# Nanobody design against an artiodactyl C2 domain-containing protein

Target, a C2 domain-containing protein from Artiodactyla (possibly a single domain): MELERKRRGEKFADKKPKVQLAISYKDAKLTILVKHMKNIHLPDGSAPSAHVEFYLLPYPSEARRRKTKSVPKCTDPTYNEIVVYDEVTELQGHVLMLIVKSKTTFVGAINIQLCSVTLNEEKWYPLGNSII

Starting nanobody (both chains are numbered sequentially): QVQLVESGGGLVQAGGSLRLSCAASRSTISDYFMGWYRQAPGKQRELVADIDIKGNTNYADSVKGRFTIARDNAKNTAYLQMNSLKPEDTAVYYCNAIRIFGGYENLWGQGTQVTVSS

Here is the predicted structure of the unmutated complex.
Amino acid sequence: MELERKRRGEKFADKKPKVQLAISYKDAKLTILVKHMKNIHLPDGSAPSAHVEFYLLPYPSEARRRKTKSVPKCTDPTYNEIVVYDEVTELQGHVLMLIVKSKTTFVGAINIQLCSVTLNEEKWYPLGNSII
Amino acid sequence: QVQLVESGGGLVQAGGSLRLSCAASRSTISDYFMGWYRQAPGKQRELVADIDIKGNTNYADSVKGRFTIARDNAKNTAYLQMNSLKPEDTAVYYCNAIRIFGGYENLWGQGTQVTVSS
């Protein structure tokens, strides 16, 4: 009983939605390589046609929103695409807000503290259920 | 011009092994994120494995424990060691290289066929 639940828990953990990024910073230029996502679903459990939106806090605005292409009907899409923020003179105090959507439907989100990021390293980030 | 050339594909019996190589011409791979993708007939191209410039690796669930990606910056080559091959691994395998410093590049090889017979 306990062993079966433990093994099922380990299998279930591999099903959590996540996004793989590599973040670079040089000469006041912040570059985000958006590589892959895994296990993303619409609320009804179906495959989304997902794109990724970014904002750079504390100064969010539509002019500073960045977006990837959309990948149709895929739970494990590949992007291999960059988004760029110029004139970022320091990482301290900046938060990268990442929101996954299928058209207008929310799929997942994460906020990333840029001062804590290991640069030039691909890393999987868990996607949460809300924009906070 | 920068080109990626895959080699090492072929026909192998189930349970066998193959090692794929991806050599970059006239460019070092030290600044590139390297990856292997595959596409079976009638299916979309899918990630198999990738490796960043620091050597961190990532694998598709279907190949974990059987496949190993590696890079050799001195030989300007990335490798995919494929062990315990299954018929469902049959596909065209493509090498990918992505650079984000010094100008964005996203490069693909022409692909190499891997066929696993039962």

All structures and binding effects described here were computed, and only experiments could confirm them.

## CDR3 and CDR2 against the target's strands

The first mutation was Tyr104→Arg in CDR3, where the tyrosine rested on target Ile82 and hydrogen-bonded to the backbone of target Asn80. Predicted affinity was essentially unchanged, and the starting design remained the template. Arginine lost the hydrogen bond but still reached Ile82, as binder Ile100 now did too. Its long aliphatic stem may have stood in for the ring.

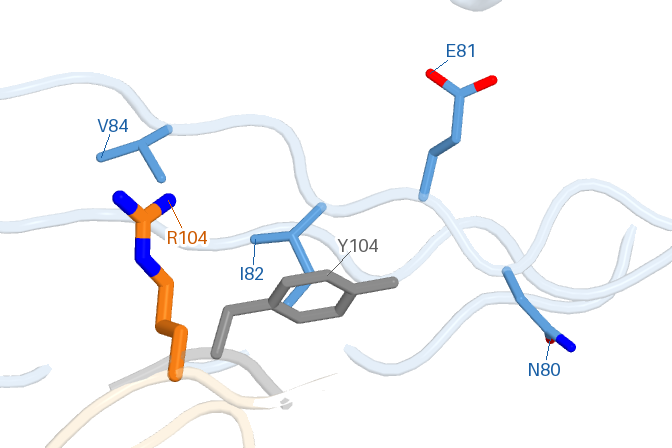
Tyr104→Arg near target Asn80 and Ile82, with the old side chain gray, the new one orange and target residues blue. Only one of the repeated predictions is pictured each time, with dashes for its possible hydrogen bonds; the discussion ignores those that don't recur across predictions.

Asp50→Asn + Asn58→Leu altered CDR2. Asp50 formed a salt bridge with target Lys35 and a hydrogen bond with His36, close to the like-charged Glu122, while Asn58 touched and hydrogen-bonded to target Trp124. The result was a large predicted loss, with no reliable binding pose. Removing either the charge or the polar side chain beside Trp124 could have been responsible.

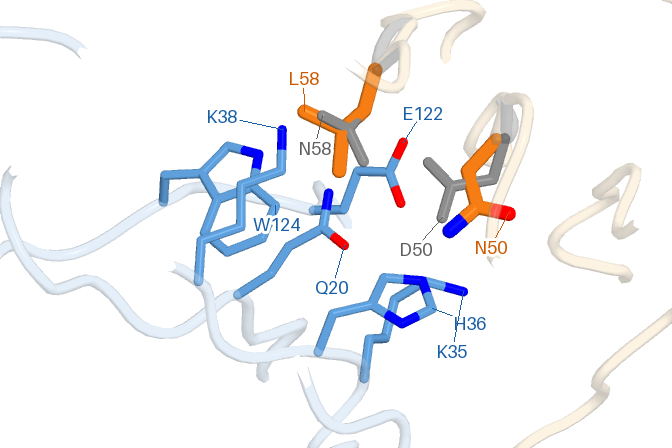
Asp50→Asn + Asn58→Leu overlaid on the template's pose, near target Lys35, His36 and Trp124.

Ile98→Phe enlarged a CDR3 residue that lay against target Leu33 and Asn80. The modelled interaction got much weaker, and the mutant could not be placed with confidence. The space there probably suited a compact, branched side chain better than a rigid ring.

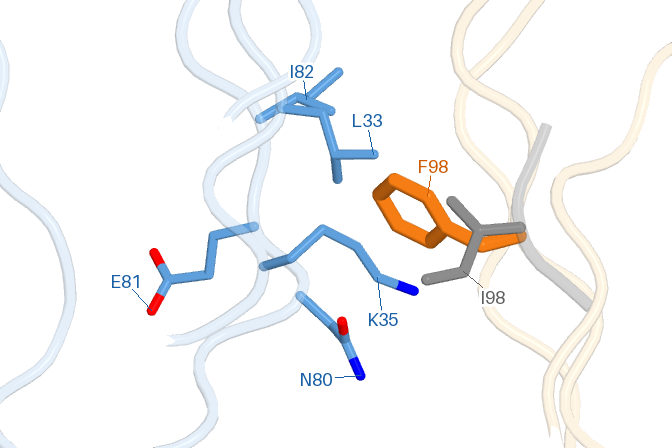
Ile98→Phe beside target Leu33, Lys35 and Asn80.

## Around target Leu33 and Lys35

Phe33→Tyr + Tyr104→Phe added a hydroxyl in CDR1 and removed one in CDR3. Binder Phe33 had covered target Ala22 and Leu33, and Tyr104 had met Ile82 and the Asn80 backbone. Predicted affinity increased greatly, and this mutant became the template. Tyr33 kept the old contacts, reached target Glu122 and hydrogen-bonded to the backbone of Asn120. Phe104 lay against target Glu81 and Ile82, and binder Ile100 picked up Thr31. The new hydrogen bond was a plausible source of the gain, though neither mutation was tested alone.

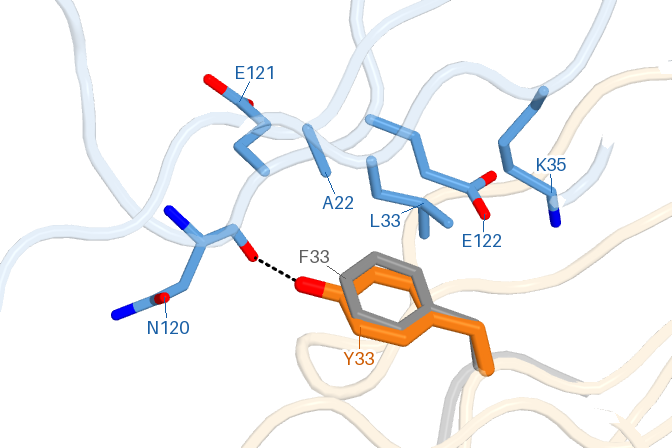
Phe33→Tyr among target Ala22, Leu33, Asn120 and Glu122.

Next came Tyr33→Trp + Asn96→Asp. Tyr33 linked target Ala22 and Leu33 to Asn120 and Glu122, whereas Asn96, in CDR3, only grazed target Asn80. The pair was predicted to be very harmful and left no dependable pose. Tryptophan may have been too bulky and lacked the hydroxyl, but the added charge at 96 could also have mattered.

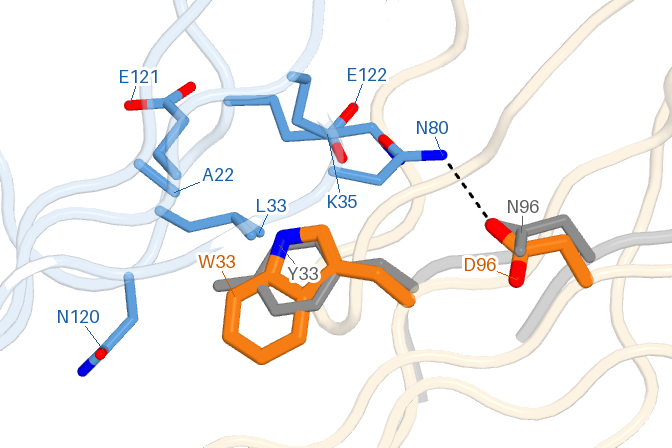
Tyr33→Trp + Asn96→Asp with target Ala22, Leu33, Asn80 and Asn120.

Tyr33→Gly + Ile100→Val removed that same tyrosine side chain and shortened a CDR3 isoleucine that touched target Thr31 and Leu33. Predicted affinity fell sharply, and the binder's position became uncertain. Both mutations took away nonpolar surface around target Leu33, which probably left that patch poorly covered.

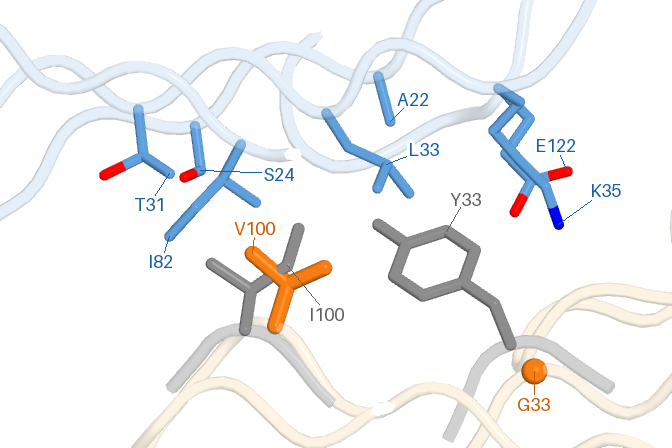
Tyr33→Gly + Ile100→Val facing target Ala22, Thr31 and Leu33.

Asp50→Glu lengthened a side chain while keeping its charge. In this template, Asp50 paired with target Lys35 and hydrogen-bonded to Gln20, with Glu122 nearby. A large predicted loss followed, and no convincing complex emerged. Charge alone evidently was not enough: the extra methylene may have misaligned the carboxylate or pushed it toward Glu122.

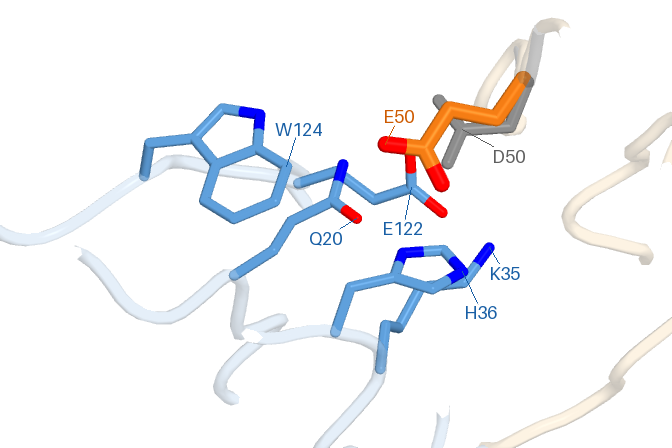
Asp50→Glu overlaid on the template's pose, near target Gln20, Lys35 and Glu122.

## The Asn120 loop and neighbouring strands

Ile53→Phe changed a CDR2 residue that leaned on target Asn120. The modelled interaction got stronger, and the mutation was carried into the template. Phe53 touched the same asparagine, and binder Tyr33 now lay against it as well as bonding to its backbone. The flat ring may have helped enclose this part of the target loop.

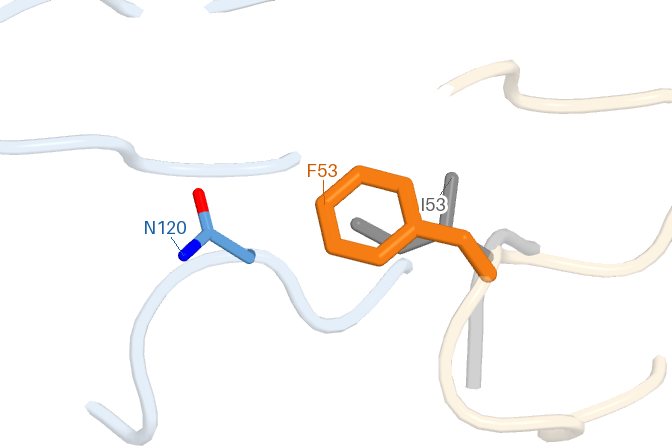
Ile53→Phe next to target Asn120.

Ile98→Asp put a charge where isoleucine had met target Leu33 and Asn80. Predicted affinity decreased steeply, with no trustworthy pose. Placing a carboxylate against leucine was probably costly. Together with the phenylalanine mutant, this suggested that both size and hydrophobicity mattered at 98.

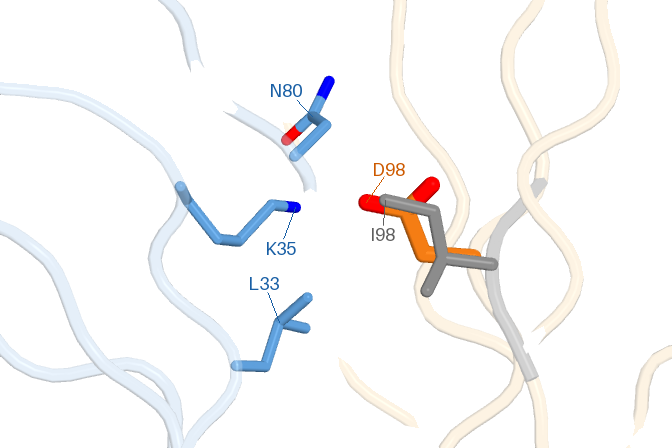
Ile98→Asp overlaid on the template's pose, near target Leu33, Lys35 and Asn80.

Tyr33→Phe + Asn58→Ile replaced the groups that hydrogen-bonded to the target's Asn120 backbone and Trp124, respectively. The modelled interaction became far weaker, and the mutant found no well-defined position. Neither new side chain could make those bonds, which may explain the result, although their separate costs remained unknown.

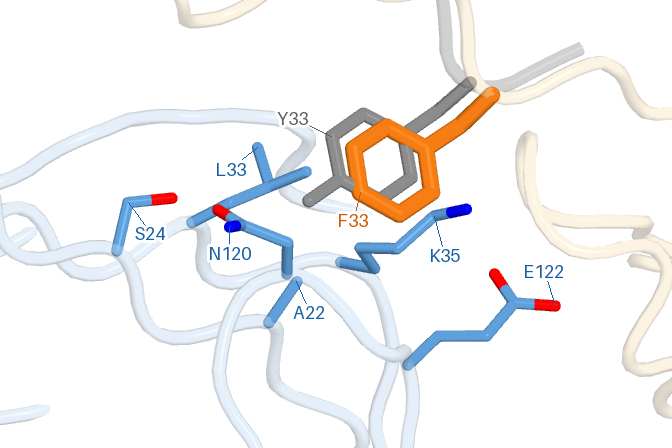
Tyr33→Phe with target Ala22, Leu33, Asn120 and Glu122.

Asn58→Ser + Phe101→Ala shrank the CDR2 residue bonded to target Trp124 and a CDR3 ring that touched target Ser24, Lys26 and Asn120. This gave a predicted gain and became the new template. Ser58 stayed against Trp124 but hydrogen-bonded to target Gln20 instead. Ala101 made no lasting contact, while binder Ile100 reached Ser24. The ring at 101 thus seemed dispensable in this combination, but the gain could not be assigned to either mutation.

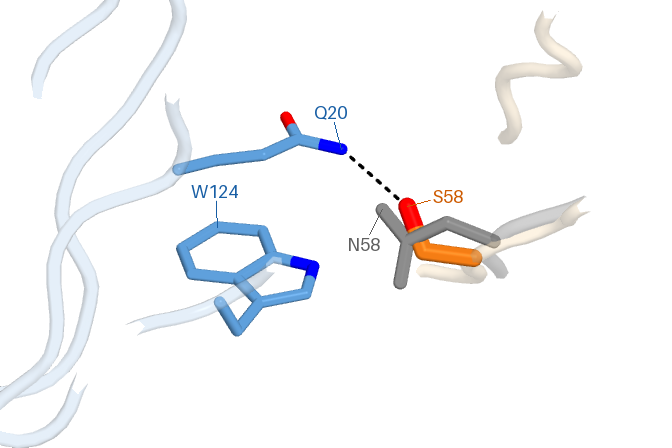
Asn58→Ser beside target Gln20 and Trp124.

## Target Leu119 and Ile82

In Lys54→Thr + Phe104→Leu, the original CDR2 lysine hydrogen-bonded to the backbone of target Leu119, and the phenylalanine rested on target Ile82. The combination was predicted to be strongly harmful, and its pose was unresolved. Both replacements were smaller and may have fallen short of their partners.

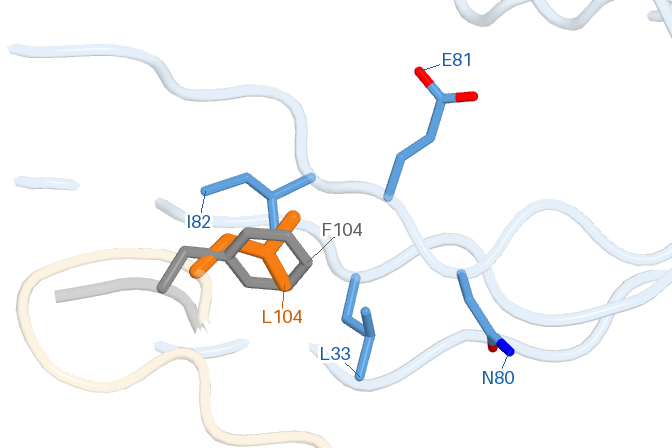
Phe104→Leu overlaid on the template's pose, near target Glu81 and Ile82.

Phe104→Asn, made alone, exchanged the ring on target Ile82 for a small amide. Predicted affinity dropped greatly. Asn104 touched target Ile82 and Thr31 and hydrogen-bonded to the latter, but the whole binder shifted. Its Tyr33 lost target Ala22 and Asn120, including the backbone bond, and met Lys35 instead. New contacts from binder Leu47 to target Thr78 and binder Asp50 to target His36 did not compensate. A large side chain at 104, whether aromatic or arginine, seemed to help hold the orientation.

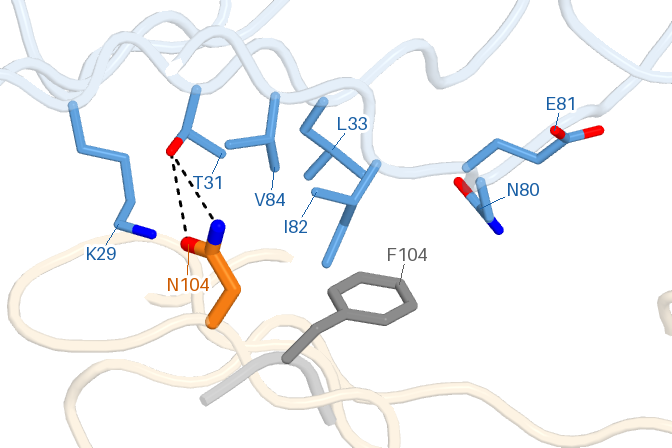
Phe104→Asn among target Thr31, Leu33 and Ile82.

## Along target Leu119 to Glu122, and beside Asn80

Asn56→His changed a CDR2 residue that hydrogen-bonded to target Glu121. It was predicted to be harmless but no better, so the template kept asparagine. Histidine preserved the bond and also lay against Glu121, while binder Asp52 was no longer close in charge contact with Glu122. Either polar side chain appeared able to serve the glutamate.

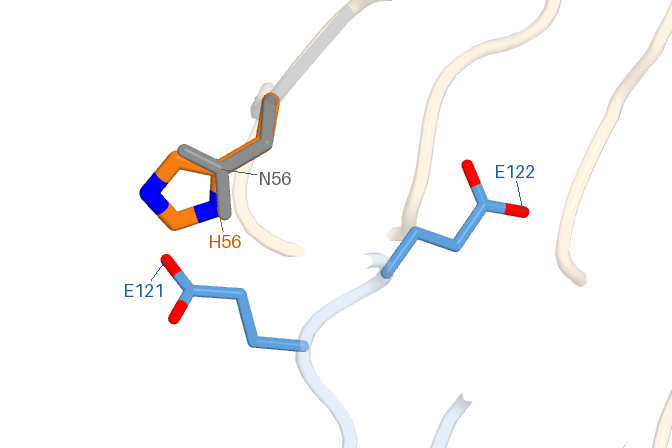
Asn56→His near target Glu121 and Glu122.

Tyr33→Phe + Lys54→Leu altered the residues that bonded to the target backbone at Asn120 and Leu119, respectively. The modelled interaction got weaker. Phe33 kept the ring's contacts and Leu54 touched target Glu121, but both backbone bonds disappeared. Binder Asn56 also lost its bond to Glu121, and Ser58 its contact with Trp124. Nonpolar contact seemed a poor substitute for hydrogen bonding along this loop.

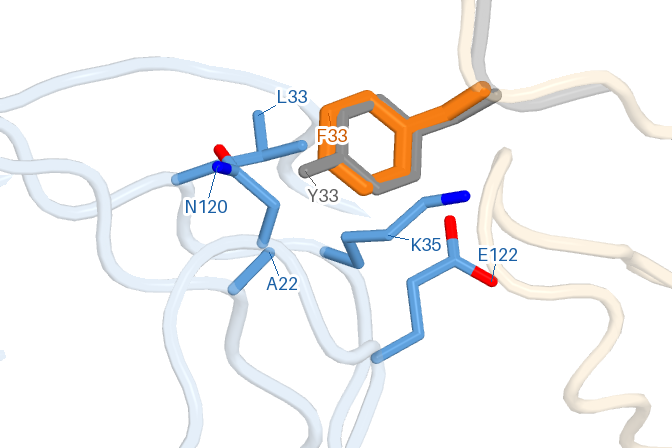
Tyr33→Phe facing target Ala22, Leu33, Asn120 and Glu122.

Tyr33→Phe + Asn56→Ile paired removal of the hydroxyl bonded to target Asn120 with replacement of the amide bonded to target Glu121. Predicted affinity decreased. Phe33 stayed on Ala22, Leu33 and Glu122 but left Asn120, and Ile56 touched Glu121 without bonding. Binder Ile100 lost target Thr31, although Asp50 gained a hydrogen bond to His36. The missing loop bonds were again a likely cause, with neither isolated.

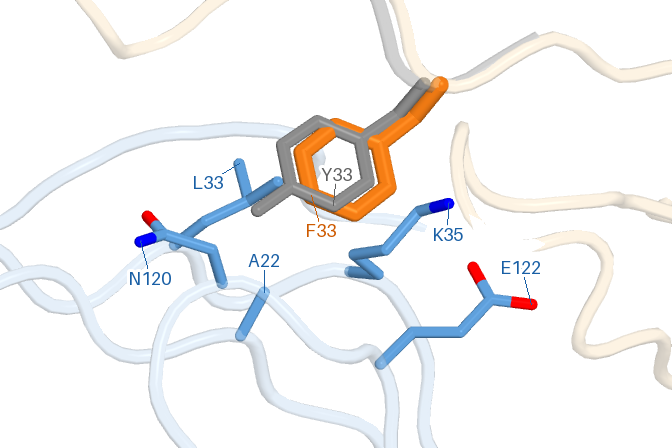
Tyr33→Phe surrounded by target Ala22, Leu33, Lys35 and Glu122.

Ile51→Val + Asn96→Gly trimmed residues in CDR2 and CDR3 that only brushed target Glu122 and Asn80, respectively. The predicted loss was large, and no credible pose remained. The contacts did not explain this; the mutations may have disturbed the support of the binder's own loops.

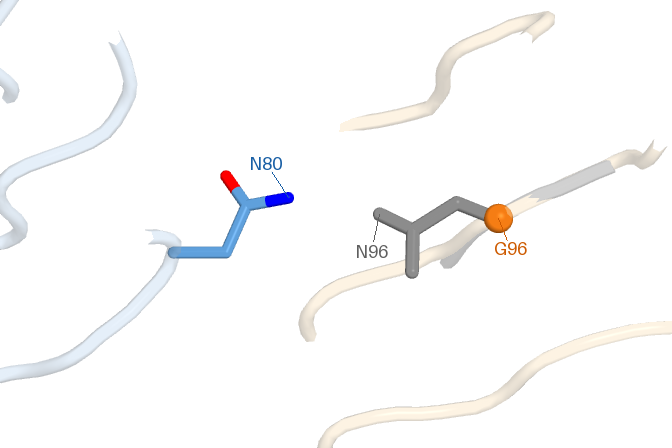
Asn96→Gly overlaid on the template's pose, beside target Asn80.

Asp52→Tyr replaced a CDR2 residue that lay against target Glu122 and hydrogen-bonded to its backbone, despite their like charges. The modelled interaction got much weaker, with no settled pose. Any relief from repulsion was probably outweighed by losing the backbone bond or crowding a ring into a tight space.

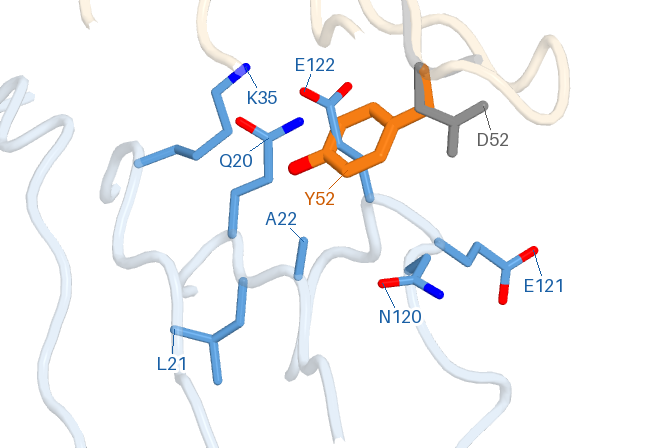
Asp52→Tyr overlaid on the template's pose, near target Asn120, Glu121 and Glu122.

## The interface as a whole

The best design carried Phe33→Tyr + Ile53→Phe + Asn58→Ser + Phe101→Ala + Tyr104→Phe. Its predicted affinity was far higher than that of the starting nanobody, and its interface was modelled with confidence.

Final sequence: QVQLVESGGGLVQAGGSLRLSCAASRSTISDYYMGWYRQAPGKQRELVADIDFKGNTSYADSVKGRFTIARDNAKNTAYLQMNSLKPEDTAVYYCNAIRIAGGFENLWGQGTQVTVSS

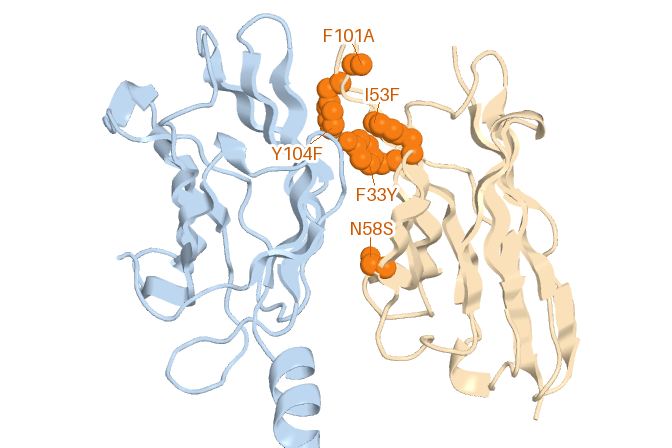
The final complex, with the target pale blue, the binder pale orange and side chains that differ from the start shown as orange spheres.

On the target's strands, the predictions favored well-fitted nonpolar cover: binder Tyr33 over Ala22 and Leu33, Ile98 against Leu33 and Asn80, Ile100 across Ser24, Thr31 and Leu33, and a large side chain such as Phe104 on Ile82. Binder Tyr37 and Leu47, in the framework, met target His36 but were never varied.

Along the target's Leu119–Glu122 loop, they favored hydrogen bonds to the backbone from binder Tyr33, Asp52 and Lys54, asparagine or histidine at 56 for Glu121, and an aromatic ring at 53 against Asn120. Target Lys35 was best served by the short acid Asp50, and Gln20 and Trp124 by a small polar residue at 58.

The predictions argued against a ring or an acid at 98, a longer acid at 50, a bulky ring at 52 and a small polar residue at 104. Evidence from paired mutations only also discouraged nonpolar replacements at 54, 56 and 58, giving up tyrosine at 33, and treating 51 and 96 as free to change because they made so little contact.